Mutating a minibinder against pyridoxamine 5'-phosphate oxidase

The target is pyridoxamine 5'-phosphate oxidase from Actinomycetes, possibly a single domain of it: MIDVLASPVAQSLLHSRIPARLGYLDPAGAPRVVPVWFHWDGTHIVLGTFPRSSKLKALRDGSLVAVSIDSETYPYQGLQLRGPVTLTPTAGLVPEYVTAARRYLDPAEADQFLSRLGDRPMVRITLHVQHAHLLDMRA

Starting binder: SDVEELLARARFFADHPSSRNAAPPAFQNMDFTPDDARRALERLEEEGREGDRDLIEIVRAILESLD

In silico complex, binder last:
């Protein structure tokens, strides 16, 4: 599992602007898959969300989730991760969410975007990767 | 209101074309509802301002992502 994450293709996907597709079960037990901004901290997939998010009605410490990060162009390269999450309330913006915004947006634009959020409370969602699979069609 | 906040944040993406593809996932990290996006879209369409075409497109994409 850990070995595949060290590969250059996996690291390229983990540091890309490609959103993670987060798979989880909603409160009724129905599967949901949604695109989210993420940050890779070297060990974990980290998300930031806000306290009223519907995801927080379903997710608890230990909830199992899946993440897919994949290219949209040929040749297909995709990274699939799964494992449990932990949830950590924060008094202001999650630092990993701020870092993610600066990757998904140009830095100057990210600062404008972030300033409008203020210092609202957030929740950090940390995925502890137990399984990783890399699909790489490059010959 | 939630509608006004959604519109203000969507307008950021309308004003920054290079960042527009990031809008749907950005809004998934937030706590707006599909109803917030629907009401925002209805308001823009009722106002009918010619300069809002890009904003309308972004709010439609946000609604599709949230729904």
């Amino acid at each position: 599992m850990i070995d595949v994450l060290a590969s250059p293709v996996a690291q390229s996907l983990l540091h890309s602007r490609i959103p993670a597709r987060l798979g989880y079960l909603d409160p009724a037990g129905a599967p949901r898959v949604v695109p989210v901004w993420f940050h890779w901290d070297g060990t974990h997939i980290v998300l930031g969300t806000f306290p009223r998010s519907s995801k927080l009605k379903a997710l608890r410490d230990g909830s199992l989730v899946a993440v897919s990060i994949d290219s949209e162009t040929y040749p297909y390269q995709g990274l699939q991760l799964r494992g449990p999450v932990t949830l950590t309330p924060t008094a202001g913006l999650v630092p990993e969410y701020v870092t993610a915004a600066r990757r998904y947006l140009d830095p100057a634009e990210a600062d404008q975007f972030l300033s409008r959020l203020g210092d609202r409370p957030m929740v950090r969602i940390t995925l502890h990767v137990q399984h990783a699979h890399l699909l790489d069609m490059r010959a | 209101s939630d509608v006004e906040e959604l519109l203000a944040r969507a307008r950021f993406f309308a004003d920054h074309p290079s960042s527009r593809n990031a809008a749907p996932p950005a809004f998934q990290n937030m706590d707006f509802t599909p109803d917030d996006a629907r009401r925002a879209l209805e308001r823009l369409e009722e106002e009918g301002r010619e300069g809002d075409r890009d904003l309308i497109e972004i709010v439609r994409a946000i609604l599709e992502s949230l729904d």

All structures and changes in binding described here were predicted by computation, not measured.

Variant 1. Arg9→Phe, in the binder's first helix, was predicted to strengthen binding greatly. The arginine had rested on the target's Leu117, with its positive charge close to Arg120. Phenylalanine kept the Leu117 contact and also packed against Phe113 and Arg116, so it probably both relieved repulsion and covered more nonpolar surface. This variant became the parent.

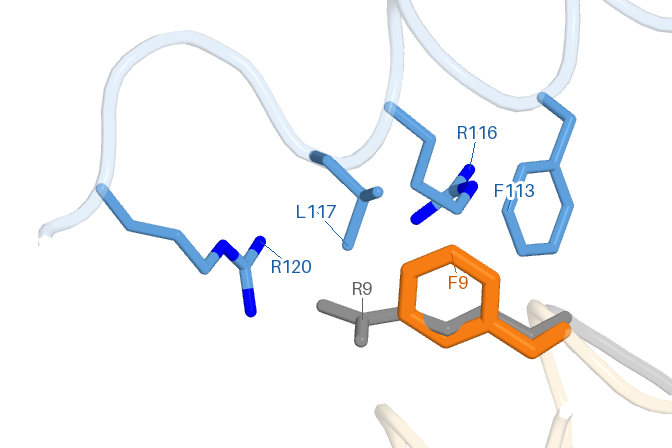
Arg9→Phe beside target Phe113, Arg116, Leu117 and Arg120, with the old side chain gray, the new one orange and target residues blue. Only one of the repeated predictions is pictured each time, with dashes for its possible hydrogen bonds; the text follows the consensus of the predictions, so the two can differ.

Variant 2. Asn29→Asp with Asp67→Trp left predicted binding about the same, and the parent stayed. Asn29, in the second helix, had packed against target Val36, Trp37 and Tyr97 and hydrogen-bonded to the backbone of Trp37 and Gly48. Aspartate traded these for further hydrogen bonds to Thr49 and Phe50 and a salt bridge to Lys55, perhaps an even exchange. At the binder's C-terminus, Trp67 added a backbone hydrogen bond to target Arg32.

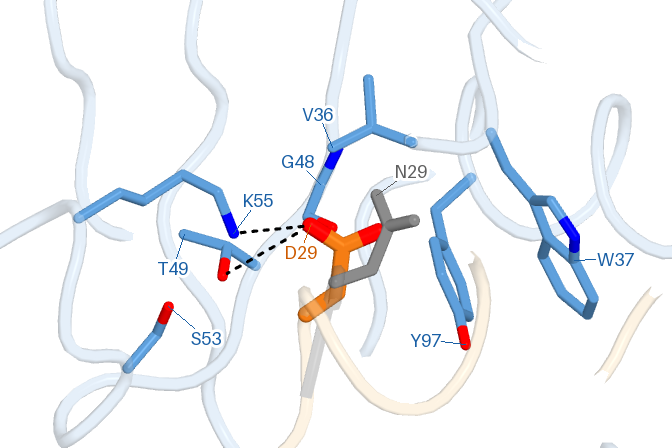
Asn29→Asp with target Val36, Trp37, Gly48, Thr49, Lys55 and Tyr97.

Variant 3. Ala22→Leu with Ala26→Leu underperformed the parent by a wide margin in silico. Both second-helix alanines had lain against target Trp37. Leu22 additionally reached Tyr104, while Leu26 left Trp37 for Phe113. Binder residues 22 and 29 lost their hydrogen bonds to Trp37, and Phe13 came off target Phe113. The added bulk may have crowded the interface, though this pair alone could not show which leucine was responsible.

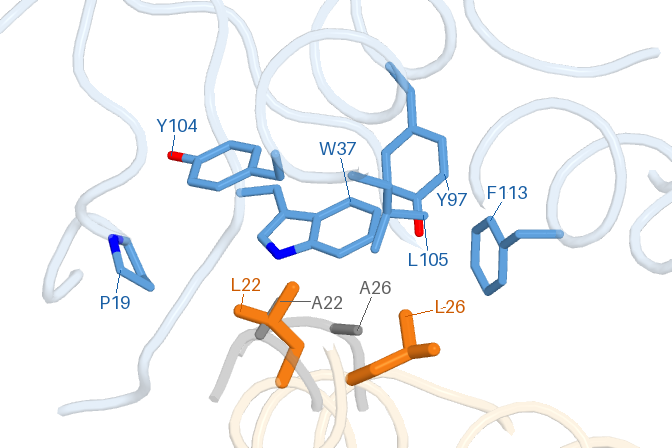
Ala22→Leu and Ala26→Leu near target Trp37, Tyr104 and Phe113.

Variant 4. For Met30→Trp with Leu66→Glu, the predicted effect was strongly negative. Met30, in a binder loop, had packed against target Phe50 and Phe113. Tryptophan kept Phe50 and reached Tyr97, Leu117 and Arg120, but lost Phe113, and the binder's Asp31 shifted from Phe50 and Arg52 toward Ser53 and Ser54. The large ring may have displaced the loop. Glu66 also gave up the leucine's faint contact with target Arg32.

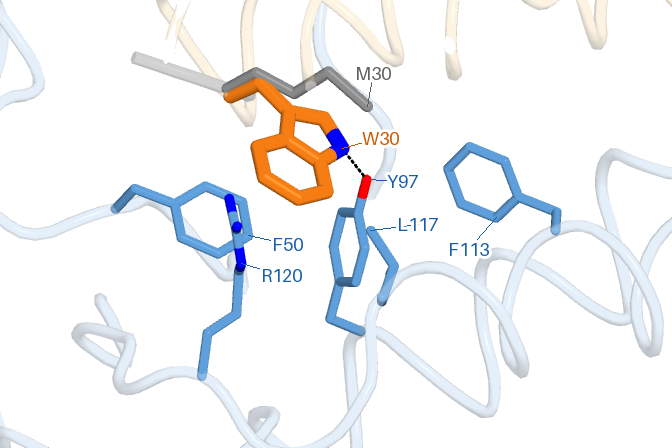
Met30→Trp among target Phe50, Tyr97, Phe113, Leu117 and Arg120.

Variant 5. Asp67→Tyr made no appreciable difference in silico and was not kept. The terminal aspartate had no lasting contact with the target, and tyrosine, like tryptophan before it, gained a backbone hydrogen bond to Arg32. Chain ends are often mobile, which may explain why this bond counted for little.

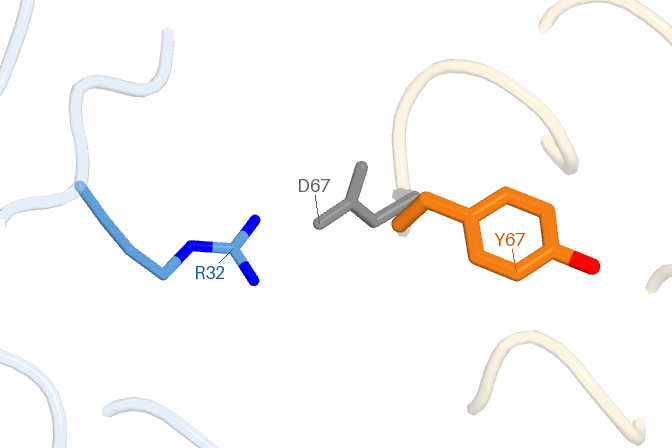
Asp67→Tyr next to target Arg32.

Variant 6. Phe12→Leu was predicted to weaken binding severely. From the first helix, Phe12 had spanned target Leu105, Glu109, Gln112 and Phe113. The mutant could not be placed reliably on the target, so its contacts are unknown. Leucine is also hydrophobic, which suggests that the size and flat shape of the ring mattered.

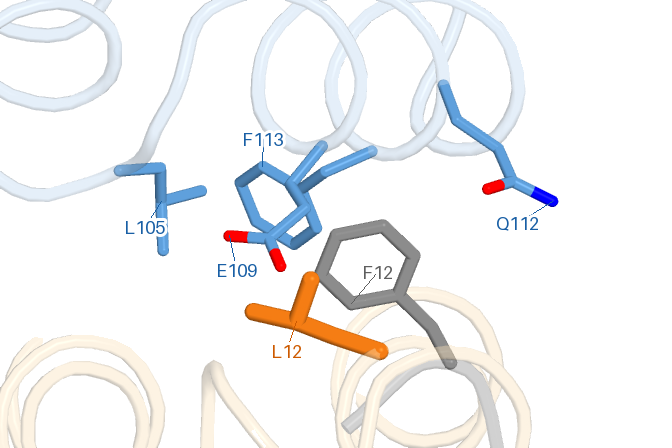
Phe12→Leu with target Leu105, Glu109, Gln112 and Phe113.

Variant 7. Ala8→Gly with Asp31→Val fell far behind the parent in silico, and no dependable binding arrangement emerged. Ala8 had touched target Arg116, while Asp31 had lain against Phe50, Arg52 and Ser53, forming a salt bridge and a hydrogen bond with Arg52. Valine cannot pair with a charge and glycine tends to destabilize helices, so either mutation could have done the damage.

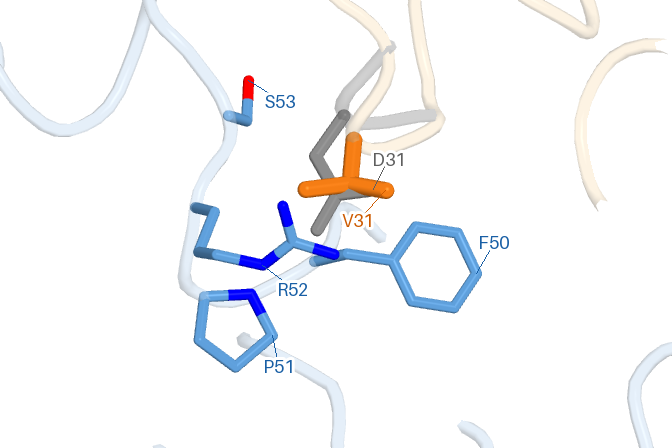
Asp31→Val beside target Phe50, Pro51, Arg52 and Ser53.

Variant 8. Ala8→Phe with Asp67→Gln outperformed the parent in silico and replaced it. Phe8 packed against target Arg116 as alanine had, but a ring offers an arginine much more surface. Gln67 only grazed target Arg32. Elsewhere, binder Phe13 gained contact with Leu105, and His16 lost a hydrogen bond to Gln112. Since earlier changes at position 67 had done little, Phe8 was the likelier contributor, although it was not tested alone.

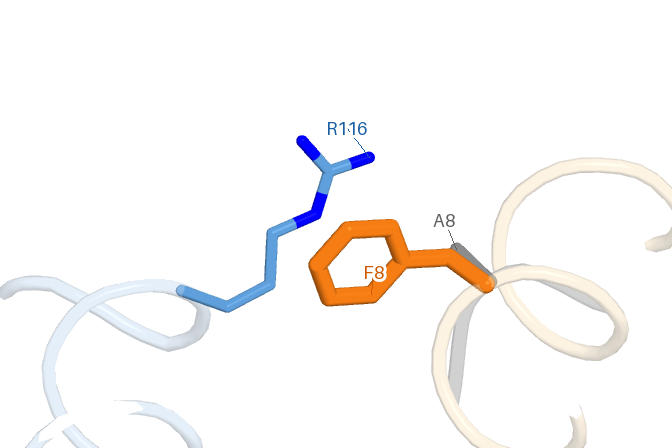
Ala8→Phe against target Arg116.

Variant 9. Ser19→Lys with Pro25→Tyr had a large negative predicted effect. Both positions lie in the second helix. Lysine replaced the serine's hydrogen bond to target Glu109 with packing and a salt bridge to Asp106, but brought its charge near Arg17. Proline had nestled among target Pro19, Pro35, Val36 and Trp37, whereas tyrosine touched only the prolines. Binder Ala22 also lost its hold on Trp37. Repulsion, a poorly fitting ring, or both could explain the result.

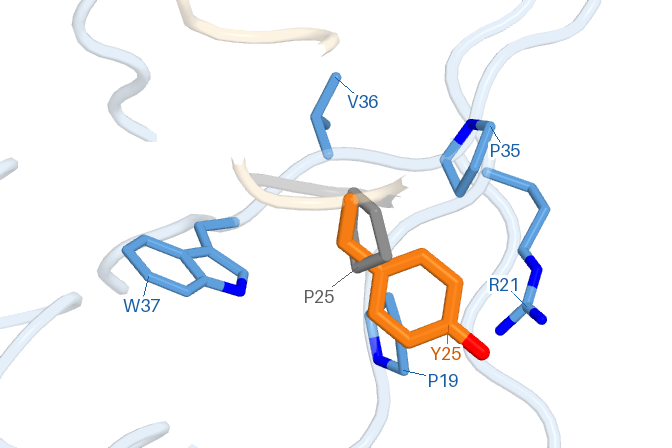
Pro25→Tyr with target Pro19, Pro35, Val36 and Trp37.

Variant 10. Glu5→Asp was essentially neutral in silico, so the parent was retained. The shorter acid formed the same salt bridges from the first helix to target Arg116 and Arg120. These long, flexible arginines could apparently reach either side chain.

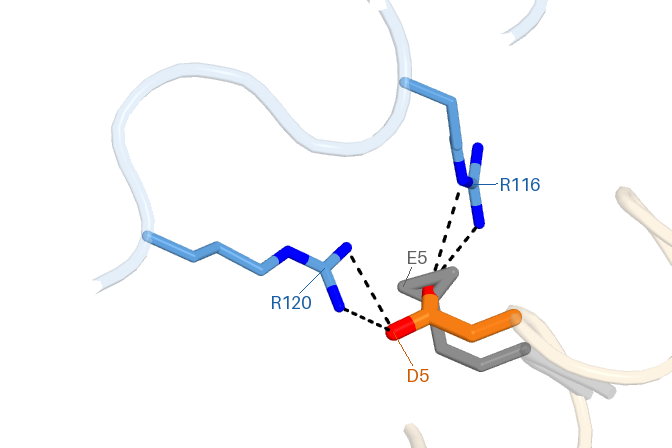
Glu5→Asp facing target Arg116 and Arg120.

Variant 11. Pro25→Thr with Asn29→Glu underperformed in silico. Threonine kept most of the proline's packing but lost target Pro19. Glutamate bonded with target Thr49, Phe50 and Lys55 at the expense of the asparagine's contacts with Trp37, Gly48 and Tyr97. Binder Ala22 lost its hydrogen bond to Trp37, and Asp2 its salt bridge to Arg52. New contacts from the binder's Ser18 and Ser19 apparently did not compensate.

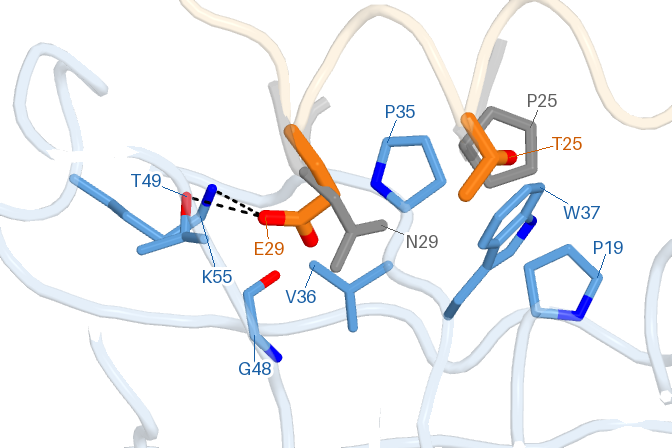
Asn29→Glu and Pro25→Thr with target Pro19, Pro35, Trp37, Gly48, Thr49 and Lys55.

Variant 12. With Phe9→Lys and Ser18→Tyr, binding was predicted to weaken sharply, and the binder's placement became uncertain. Lysine removed the ring that had packed against target Phe113, Arg116 and Leu117 and restored a positive charge near the target's arginines, plausibly undoing the gain of variant 1. Ser18 had only brushed target Asp106 and Glu109, but a bulky tyrosine there may also have contributed.

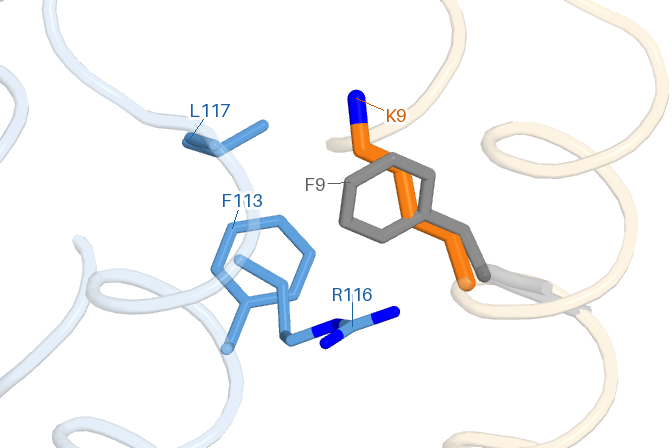
Phe9→Lys near target Phe113, Arg116 and Leu117.

Variant 13. Ser18→Arg with Met30→Gly underperformed heavily in silico. Arg18 lay against target Asp106 without forming a salt bridge. Glycine lost the methionine's packing against target Phe50 and Phe113, barely reaching Phe50 and Ser53, and binder Glu5 and Phe9 both lost contact with Arg116. Together with variant 4, this hinted that position 30 suits a medium-sized, flexible hydrophobic residue, though both variants carried a second mutation.

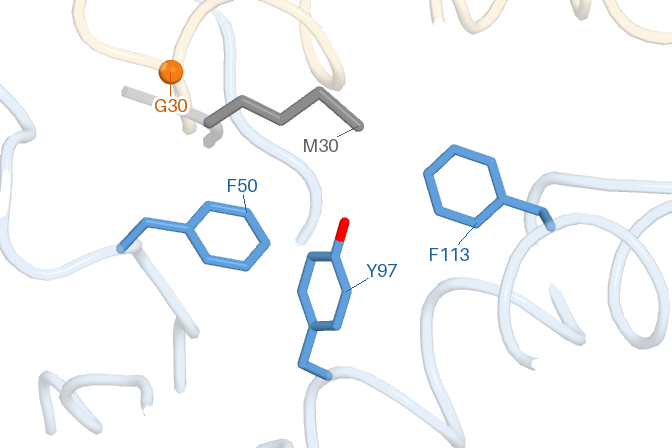
Met30→Gly with target Phe50, Tyr97 and Phe113.

Variant 14. The predicted effect of Phe12→Met with Phe13→Leu was markedly negative. Met12 retained target Gln112 and Phe113 but lost Leu105 and Glu109, while Leu13 retained Leu105 but lost Phe113. Binder Ala22 again lost its hydrogen bond to Trp37. As variant 6 had suggested, aliphatic side chains seemed unable to cover this surface as well as rings.

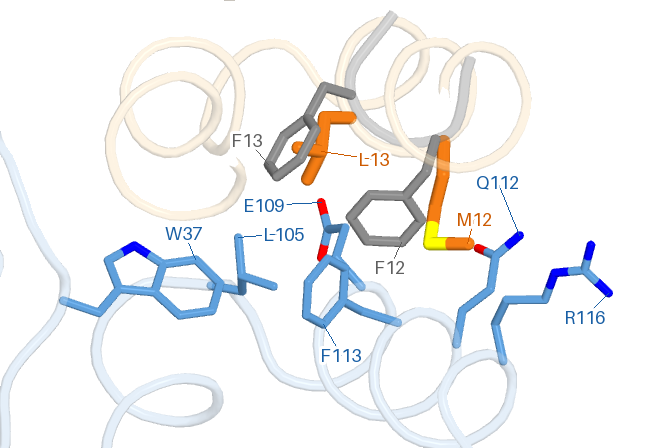
Phe12→Met and Phe13→Leu with target Leu105, Glu109, Gln112 and Phe113.

Variant 15. Asn29→Glu on its own was predicted to weaken binding. Glutamate contacted target Thr49 and the Phe50 backbone, but lost the packing against Val36, Trp37 and Tyr97 and the hydrogen bonds to Trp37 and Gly48. Binder Asp2 again parted from Arg52. This mutation could therefore account for variant 11. Because aspartate had been tolerated in variant 2, the extra length was a likelier problem than the charge alone.

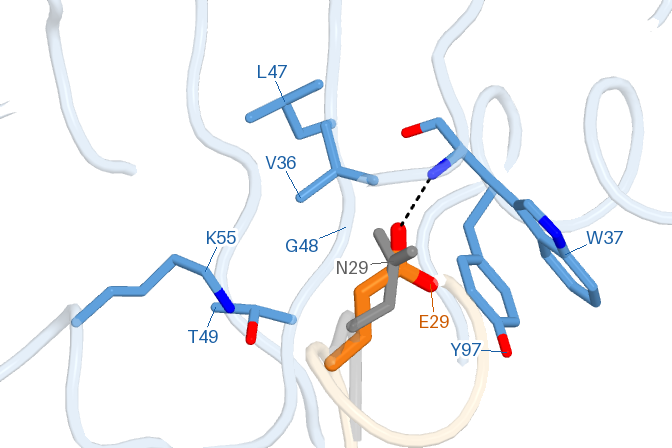
Asn29→Glu among target Val36, Trp37, Gly48, Thr49 and Tyr97.

Variant 16. Glu5→Asp with Ala22→Leu was predicted to strengthen binding, and both mutations were kept. Asp5 preserved the salt bridges to target Arg116 and Arg120. Leu22 reached Tyr104 while maintaining the alanine's packing and backbone hydrogen bond with Trp37, and binder Phe13 moved from Leu105 to Trp37. Since Glu5→Asp alone had been neutral, the leucine probably supplied the gain. That in turn suggested that variant 3 had suffered from Leu26, or from having both leucines together.

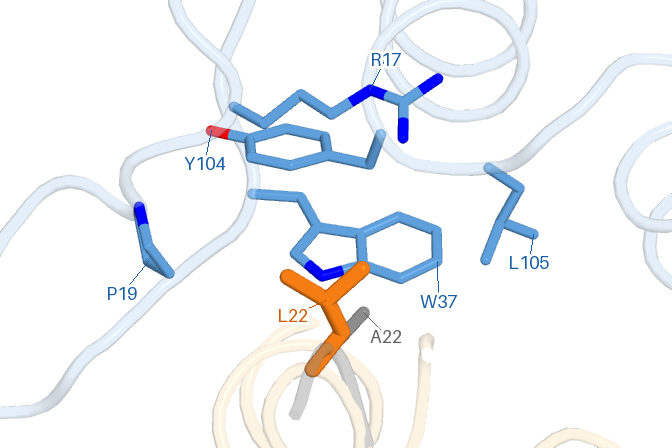
Ala22→Leu beside target Trp37, Tyr104 and Leu105.

Variant 16 was the best design overall and far outperformed the starting binder in silico, with a confidently predicted interface. It carried Glu5→Asp, Ala8→Phe, Arg9→Phe, Ala22→Leu and Asp67→Gln.

Final binder: SDVEDLLFFARFFADHPSSRNLAPPAFQNMDFTPDDARRALERLEEEGREGDRDLIEIVRAILESLQ

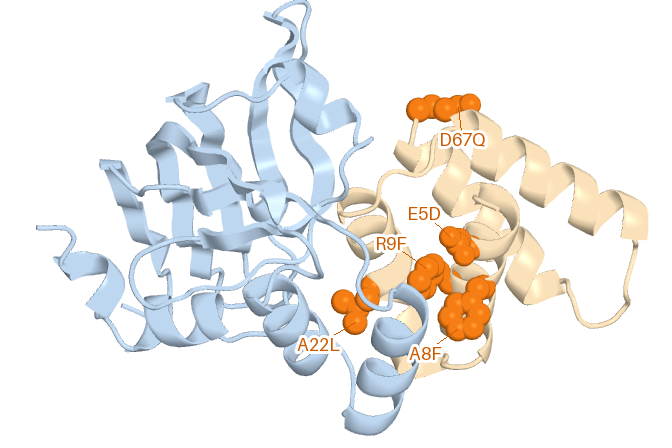
The final complex, with the target pale blue, the binder pale orange and the side chains that differ from the start as orange spheres.

For this target, the predictions favor an aromatic face on the binder's first helix. Phenylalanines at 8, 9, 12 and 13 covered the surface around target Phe113, Arg116 and Leu117, with the most direct evidence at positions 9 and 12. Acidic residues complemented the target's arginines: Asp or Glu at 5 for Arg116 and Arg120, and Asp at 2 and 31 for Arg52.

Around target Trp37, the predictions favor a close fit, with leucine at binder position 22, compact proline at 25, small alanine at 26, and a short polar residue at 29, where asparagine bonded to the target backbone. Methionine at 30 bridged target Phe50 and Phe113, while the binder's C-terminus appeared to matter little.

The predictions argue against a positive charge at 9, an aliphatic residue at 12 and glutamate at 29. Less certainly, because these mutations came in pairs, they also disfavor bulky residues at 18, 25 and 26, lysine at 19, tryptophan or glycine at 30, and loss of the acid at 31.